User: The target is an HPt domain-containing protein from Thermodesulfobacteriota, and the binder is a nanobody.

Target sequence: MTDLSLSDRVEIHVRDFYQLPVEKVAVMLPTFLAVLKNHLNDLETALDGGDLIGIGRVGHTLKGALLNLGLAEIAEIAASIEREGKLGGENFDFTEAVSRLKVELQEIL

Starting nanobody: QVQLVESGGALVQPGGSLRLSCAASGFDLGGLGTRWYRQAPGKEREWVAGMAYFFSFTSYEDSVKGRFTISRDDARNTVYLQMNSLKPEDTAVYYCNVPYRRDYWGQGTQVTVSS

Predicted complex (target, then binder):
Amino acid sequence: MTDLSLSDRVEIHVRDFYQLPVEKVAVMLPTFLAVLKNHLNDLETALDGGDLIGIGRVGHTLKGALLNLGLAEIAEIAASIEREGKLGGENFDFTEAVSRLKVELQEIL
Amino acid sequence: QVQLVESGGALVQPGGSLRLSCAASGFDLGGLGTRWYRQAPGKEREWVAGMAYFFSFTSYEDSVKGRFTISRDDARNTVYLQMNSLKPEDTAVYYCNVPYRRDYWGQGTQVTVSS
Repeated sequence: MTDLSLSDRVEIHVRDFYQLPVEKVAVMLPTFLAVLKNHLNDLETALDGGDLIGIGRVGHTLKGALLNLGLAEIAEIAASIEREGKLGGENFDFTEAVSRLKVELQEIL
Repeated sequence: QVQLVESGGALVQPGGSLRLSCAASGFDLGGLGTRWYRQAPGKEREWVAGMAYFFSFTSYEDSVKGRFTISRDDARNTVYLQMNSLKPEDTAVYYCNVPYRRDYWGQGTQVTVSS
């Protein structure tokens, strides 16, 4: 079965990794997602400001948060943003990468 | 290379305290979740505590709740397990675990609680 929703994947990961009852995950998950959304907003702010160091730092933060939610493949987008922000970003389309993150996460944000 | 190294295990008397360390190298802990497990002789490895750092959340196995505290020092890239009011049943090898691309485990550190 390859049709687990993104929301289901996150719930299962959080439950299993932190050994929580299902009902507790349901109560806490909206808080986790709100934190993720705030970090995505911070990334957009850094992008709008042209702050490559800031973009890299927020990319690092998003990578960690996405890994914490069990979203390793989506975290690779954030990892690219982190890396390219630290390296100066030549030939890297940050706007496109941030847009892909937003699309990948829209089901849960 | 990604590495986790546990330290701080020792022989202590019942009622004593220890702080275990789990130092990460080859990557930044960042927002990654961290867990502690333990394995007593002849038993299966059991979950002890978990921390979702970016979400300001910790959870503990019932038998250690109130006695153990998981924490983190970003400057040292290290996770800690503060263990207070230690009991003989806390005797085990303690492991830290981090899900960086795959589950990484340290080598373990021995805690022995005995008079």

How does this design sit on the target?

Expert: It covers a mostly helical surface. All structures and outcomes here are computed predictions rather than measurements. Numbering runs sequentially along each chain, without an antibody scheme.

In the binder's CDR2, F54 rests on target H39, T61 and A65, F55 on target F32, V35, N68 and L69, and F57 on target Y18, L20 and M28. Binder W47, A52 and S59 also gather around Y18, while binder R35 and P99 meet target F17. In CDR1, the G31 backbone hydrogen-bonds to target N68, and L32 touches target L67. In CDR3, R101 forms a salt bridge with target E76.

User: What does G33->P do in CDR1?

Expert: It ranks higher and becomes the reference, the design that further mutations build on and are compared with. Glycine only grazes target F17, Y18 and N68, whereas proline packs against all three and L67. The backbone of binder Y53 also gains a hydrogen bond to N68. The ring probably fills a small gap and may stiffen the loop.

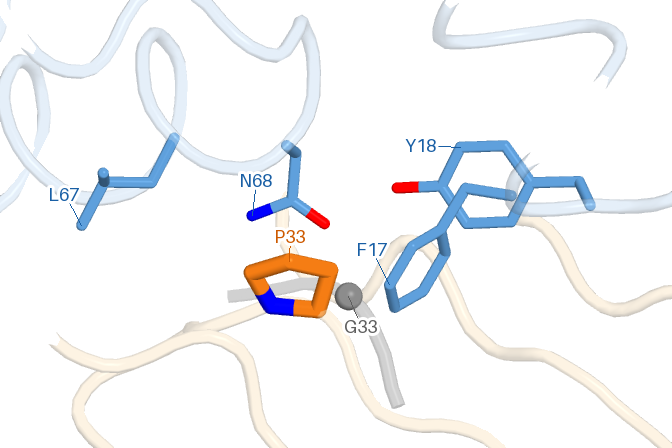
G33->P, with the old residue in gray, the new one in orange and target F17, Y18, L67 and N68 in blue. Only one of the repeated predictions is pictured each time, with dashes for its possible hydrogen bonds; a bond that most other predictions lack is treated as absent in the text.

User: And P33->F at the same position?

Expert: Predicted affinity is far lower, so proline stays. The variant cannot be placed reliably on the target. A plausible reading is that the space between target F17, L67 and N68 is too tight for a phenyl ring.

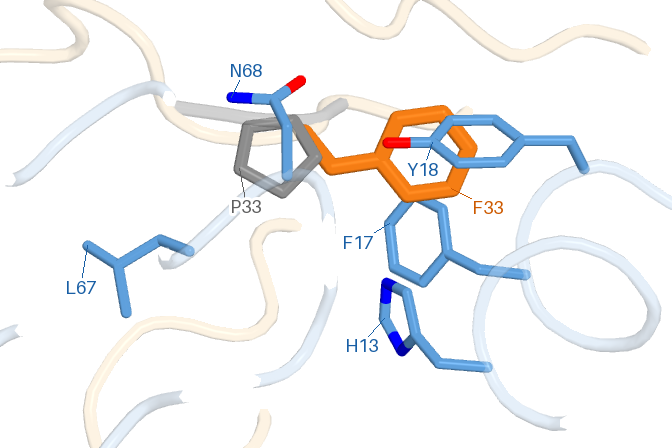
P33->F laid onto the earlier design's pose, with target H13, F17, Y18, L67 and N68.

User: How does D28->S fare?

Expert: It is predicted to be neutral and is not kept. This CDR1 aspartate only brushes target H60, and serine makes no lasting contact, so little seems to be at stake.

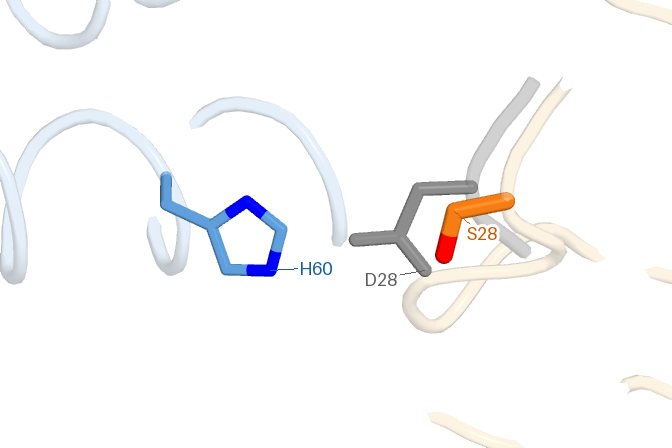
D28->S beside target H60.

User: What about R35->Y together with M51->K?

Expert: The pair ranks lower and is dropped. In the reference, binder R35 lies against target F17, and M51 in CDR2 skims target Y18 and N68. Burying a lysine there could be costly, but the variant's pose is uncertain and neither mutation can be singled out.

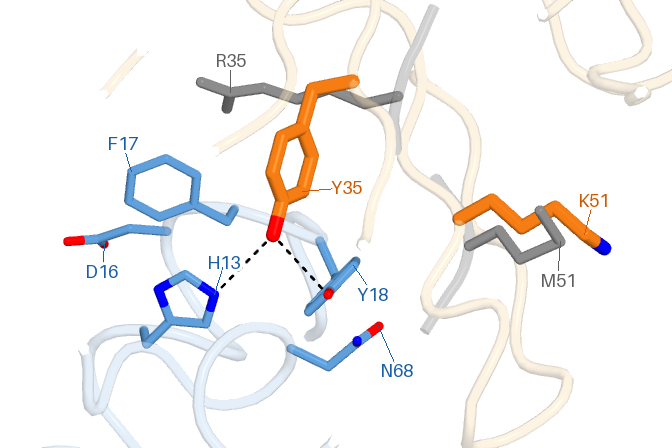
R35->Y and M51->K near target F17, Y18 and N68.

User: What happens with A52->S in CDR2?

Expert: The calculation favors it, making it the new reference. Serine keeps alanine's packing against target Y18 and adds a hydrogen bond to target N68, although binder Y53 loses its own bond to N68. A small hydroxyl seems well suited to reaching that amide without crowding the tyrosine.

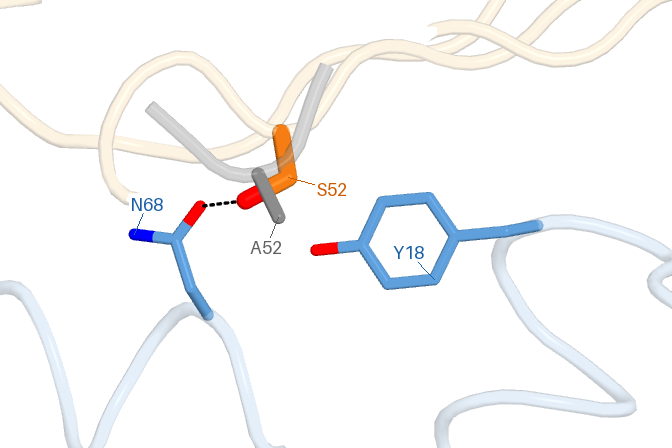
A52->S with target Y18 and N68.

User: And P99->Y with R101->F in CDR3?

Expert: This variant is expected to be a stronger binder, and both mutations carry forward. Where proline meets only target F17, tyrosine also reaches H13 and L67. Phenylalanine trades arginine's salt bridge for packing against target K63, L67, A72, A75 and E76. Binder Y100 gains contact with L67 as binder L32 loses it. Broader coverage of this partly nonpolar patch probably outweighs the lost charge pair, though each mutation's share is unknown.

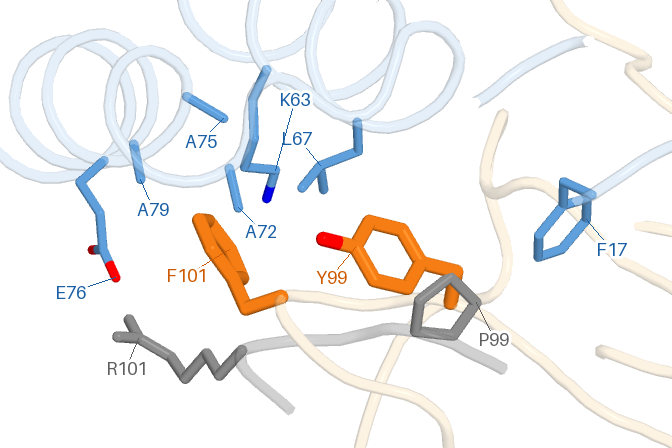
P99->Y and R101->F with target F17, K63, L67, A72 and E76.

User: How about F54->I with S59->G?

Expert: Predicted affinity is about the same, and the reference stands. Isoleucine gives up target V35, H39 and T61, keeps A65 and adds G64. Glycine loses serine's hydrogen bond to the target Y18 backbone. The lost contacts appear dispensable, unless the two changes offset each other.

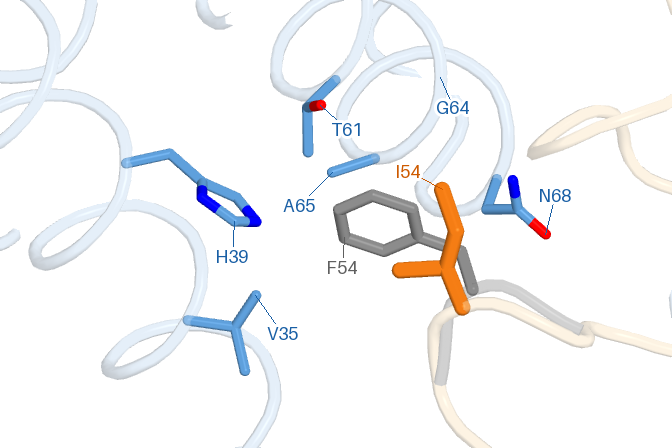
F54->I among target V35, H39, T61, G64 and A65.

User: What do F55->N and F57->W do together?

Expert: They are predicted to be strongly deleterious and are discarded. Tryptophan keeps the same target partners, Y18, L20, M28 and F32. Asparagine, however, loses all the packing against target F32, V35, A65, N68 and L69. Binder S52 also loses its bond to N68, and new contacts from binder Y53 do not compensate. Emptying the hydrophobic site at binder position 55 is the likelier cause, but this trial does not isolate it.

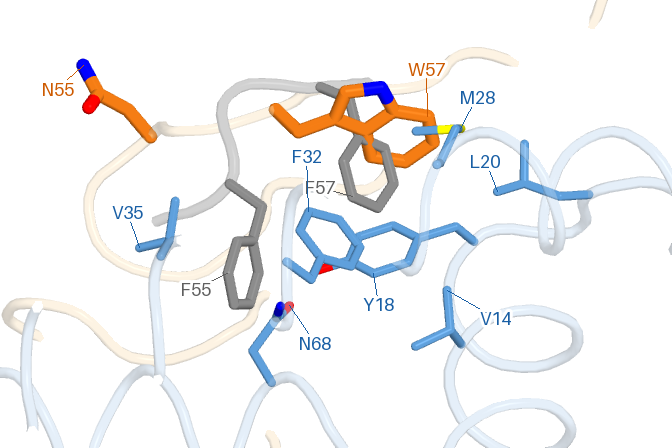
F55->N and F57->W with target Y18, L20, M28, F32, V35 and N68.

User: And P33->V with Y100->D?

Expert: The pair ranks far lower, so the reference is unchanged. Valine retains target F17 and N68 but loses L67. Aspartate replaces tyrosine's packing on target K63 and L67 with a salt bridge to K63. Both changes withdraw contact from L67, and removing proline may also loosen CDR1.

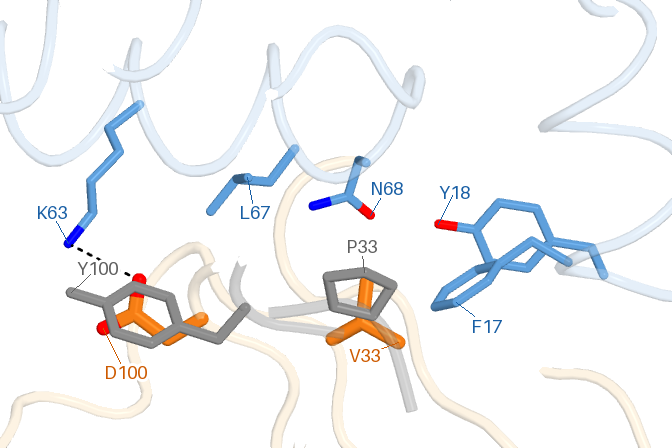
P33->V and Y100->D near target F17, K63, L67 and N68.

User: What comes of D28->E with G31->H?

Expert: The calculation has no clear preference, and neither is kept. Glutamate finds no stable partner. Histidine preserves glycine's backbone hydrogen bond to target N68, which needs no side chain, and adds contact with target G64 to no evident benefit.

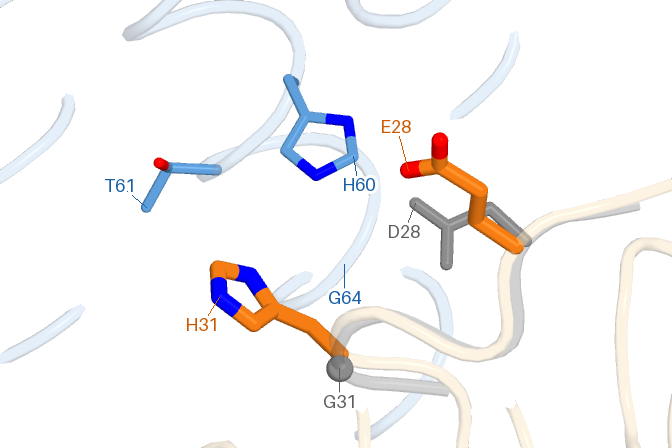
D28->E and G31->H with target H60, T61 and G64.

User: What about Y99->E?

Expert: It is expected to be a weaker binder, so tyrosine remains. Glutamate still touches target F17 but loses H13 and L67, and binder W47 loses a hydrogen bond to the F17 backbone. A carboxylate is probably a poor substitute for an aromatic ring on this largely nonpolar surface.

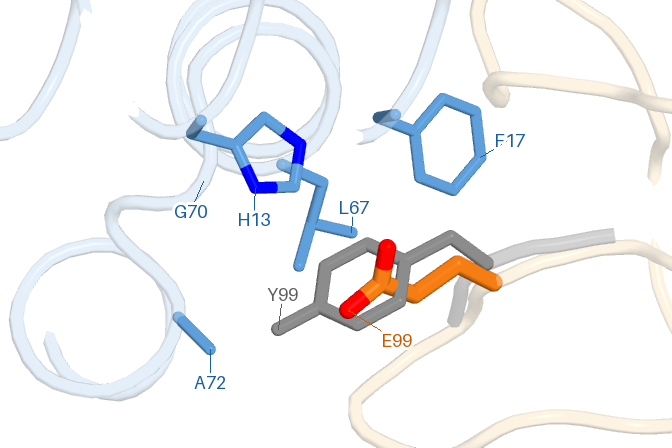
Y99->E beside target H13, F17 and L67.

User: How does T34->D compare?

Expert: It ranks about level with the reference and is left aside. Threonine scarcely reaches target F17 and Y18, and aspartate merely skims F17, suggesting a marginal role at the interface.

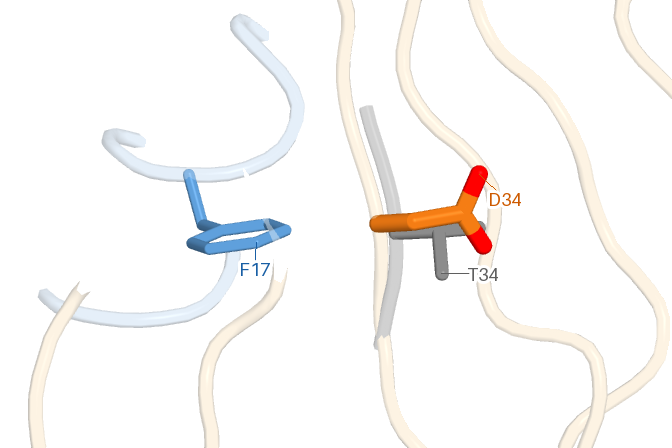
T34->D near target F17.

User: And F55->Y?

Expert: This mutation is predicted to be neutral, and phenylalanine stays. Tyrosine keeps the packing against target F32, V35, A65, N68 and L69, and adds a hydrogen bond to the A65 backbone. The ring seems to be what matters, with the new bond perhaps only repaying the cost of taking a hydroxyl out of water.

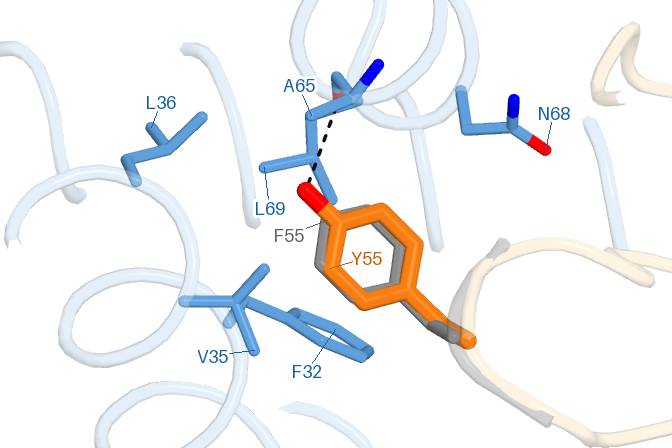
F55->Y among target F32, V35, A65, N68 and L69.

User: What does F54->M do?

Expert: Predicted affinity hardly moves, so the reference holds. Methionine leaves target V35, H39 and T61 to lie against G64, A65 and N68. This position apparently does not need an aromatic ring.

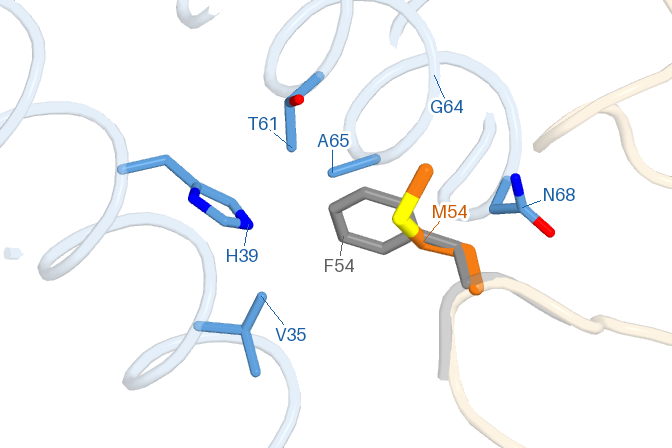
F54->M with target V35, H39, T61, G64, A65 and N68.

User: What about N97->W with Y99->I?

Expert: The calculation strongly disfavors the pair, and it is dropped. In the reference, binder N97 lightly touches target F17, while Y99 covers target H13, F17 and L67. The variant has no dependable pose, so contacts cannot explain the result or assign it to either mutation.

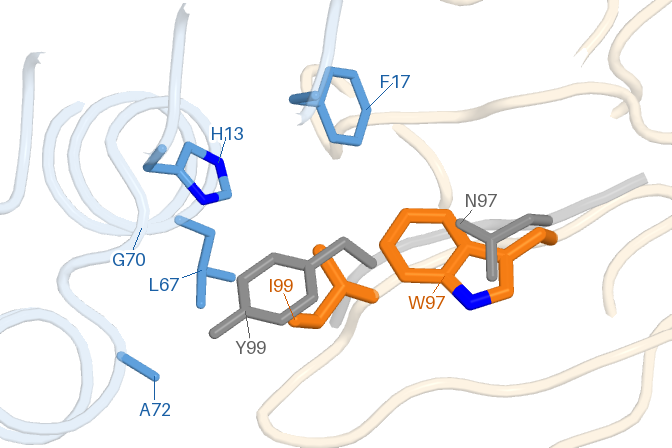
N97->W and Y99->I near target H13, F17 and L67.

User: How does S59->T fare?

Expert: It ranks about the same, and serine is retained. Threonine also has a hydroxyl and keeps the hydrogen bond to the target Y18 backbone. Its added contact with target L20 brings no clear gain.

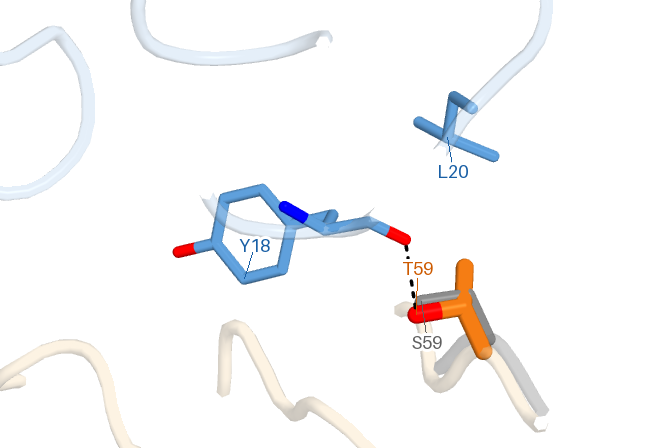
S59->T with target Y18 and L20.

User: And D28->G?

Expert: Predicted affinity is essentially unchanged, so aspartate stays. Glycine loses only the faint contact with target H60. As with serine and glutamate, the side chain here seems to matter little.

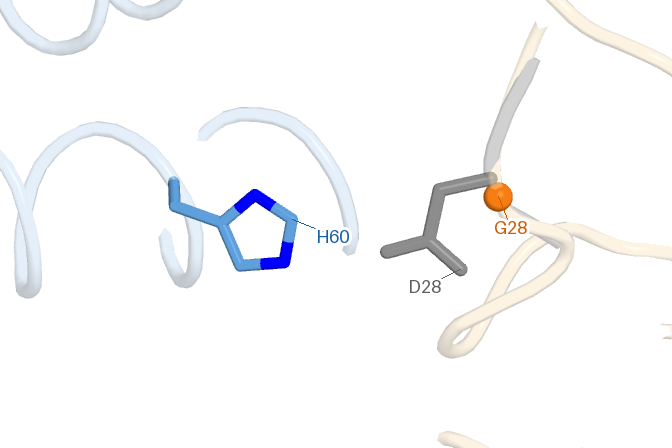
D28->G next to target H60.

User: What happens with F54->V and Y100->D?

Expert: The pair is predicted to be beneficial and becomes the reference. Valine keeps only target A65 among phenylalanine's partners, while aspartate exchanges tyrosine's packing for a salt bridge with target K63. The backbones of binder D28 and M51 gain hydrogen bonds to target H60 and Y18, respectively, though binder W47 loses its bond to target F17. The charge pair may help, or the smaller valine may let the loops settle differently. Since Y100->D also accompanies P33->V in a far poorer variant, losing proline becomes the likelier explanation for that drop.

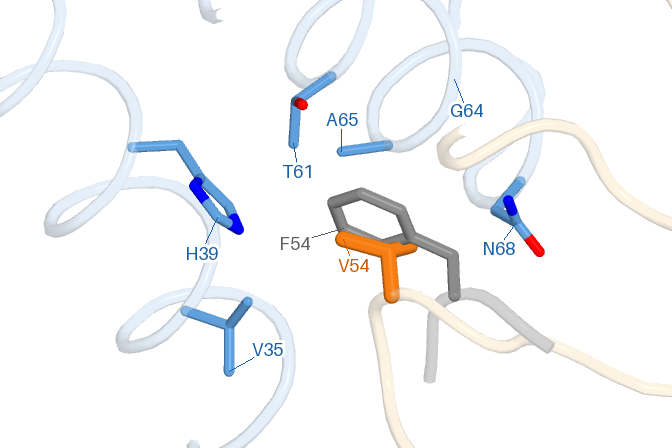
F54->V with target V35, H39, T61 and A65.

User: Which design is best overall?

Expert: The current reference, which ranks far higher than the start and has a confidently predicted interface. It carries G33->P, A52->S, F54->V, P99->Y, Y100->D and R101->F.

Final nanobody: QVQLVESGGALVQPGGSLRLSCAASGFDLGGLPTRWYRQAPGKEREWVAGMSYVFSFTSYEDSVKGRFTISRDDARNTVYLQMNSLKPEDTAVYYCNVYDFRDYWGQGTQVTVSS

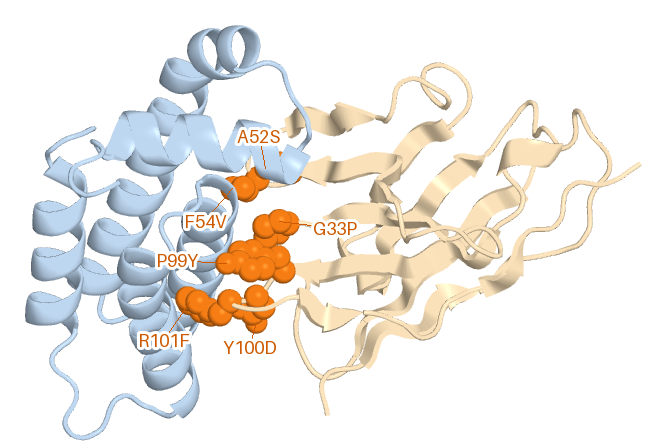
The final complex, with the target in pale blue, the binder in pale orange and side chains that differ from the start as orange spheres.

User: What does this target want from a binder?

Expert: The predictions favor close packing around target F17, Y18 and L67, with hydrogen bonds to target N68. The clearest evidence, from single mutations, supports a compact proline at binder position 33 and a small, hydrogen-bonding serine at 52.

They also favor aromatic coverage on both sides. In CDR2, position 55 takes phenylalanine or tyrosine against target F32, V35 and L69, while F57 covers target Y18, L20 and M28. In CDR3, Y99 and F101 are favored as a pair across the surface from target F17 to A75. Binder D100, facing target K63, is favored in combination with V54.

Binder positions 28, 31, 34, 54 and 59 tolerate the substitutions tried, so extra contacts there do not automatically raise predicted affinity. The calculation disfavors a bulky ring at 33 and a negative charge at 99. It also argues against P33->V, F55->N, R35->Y with M51->K, and N97->W with Y99->I, although that evidence comes only from paired mutations.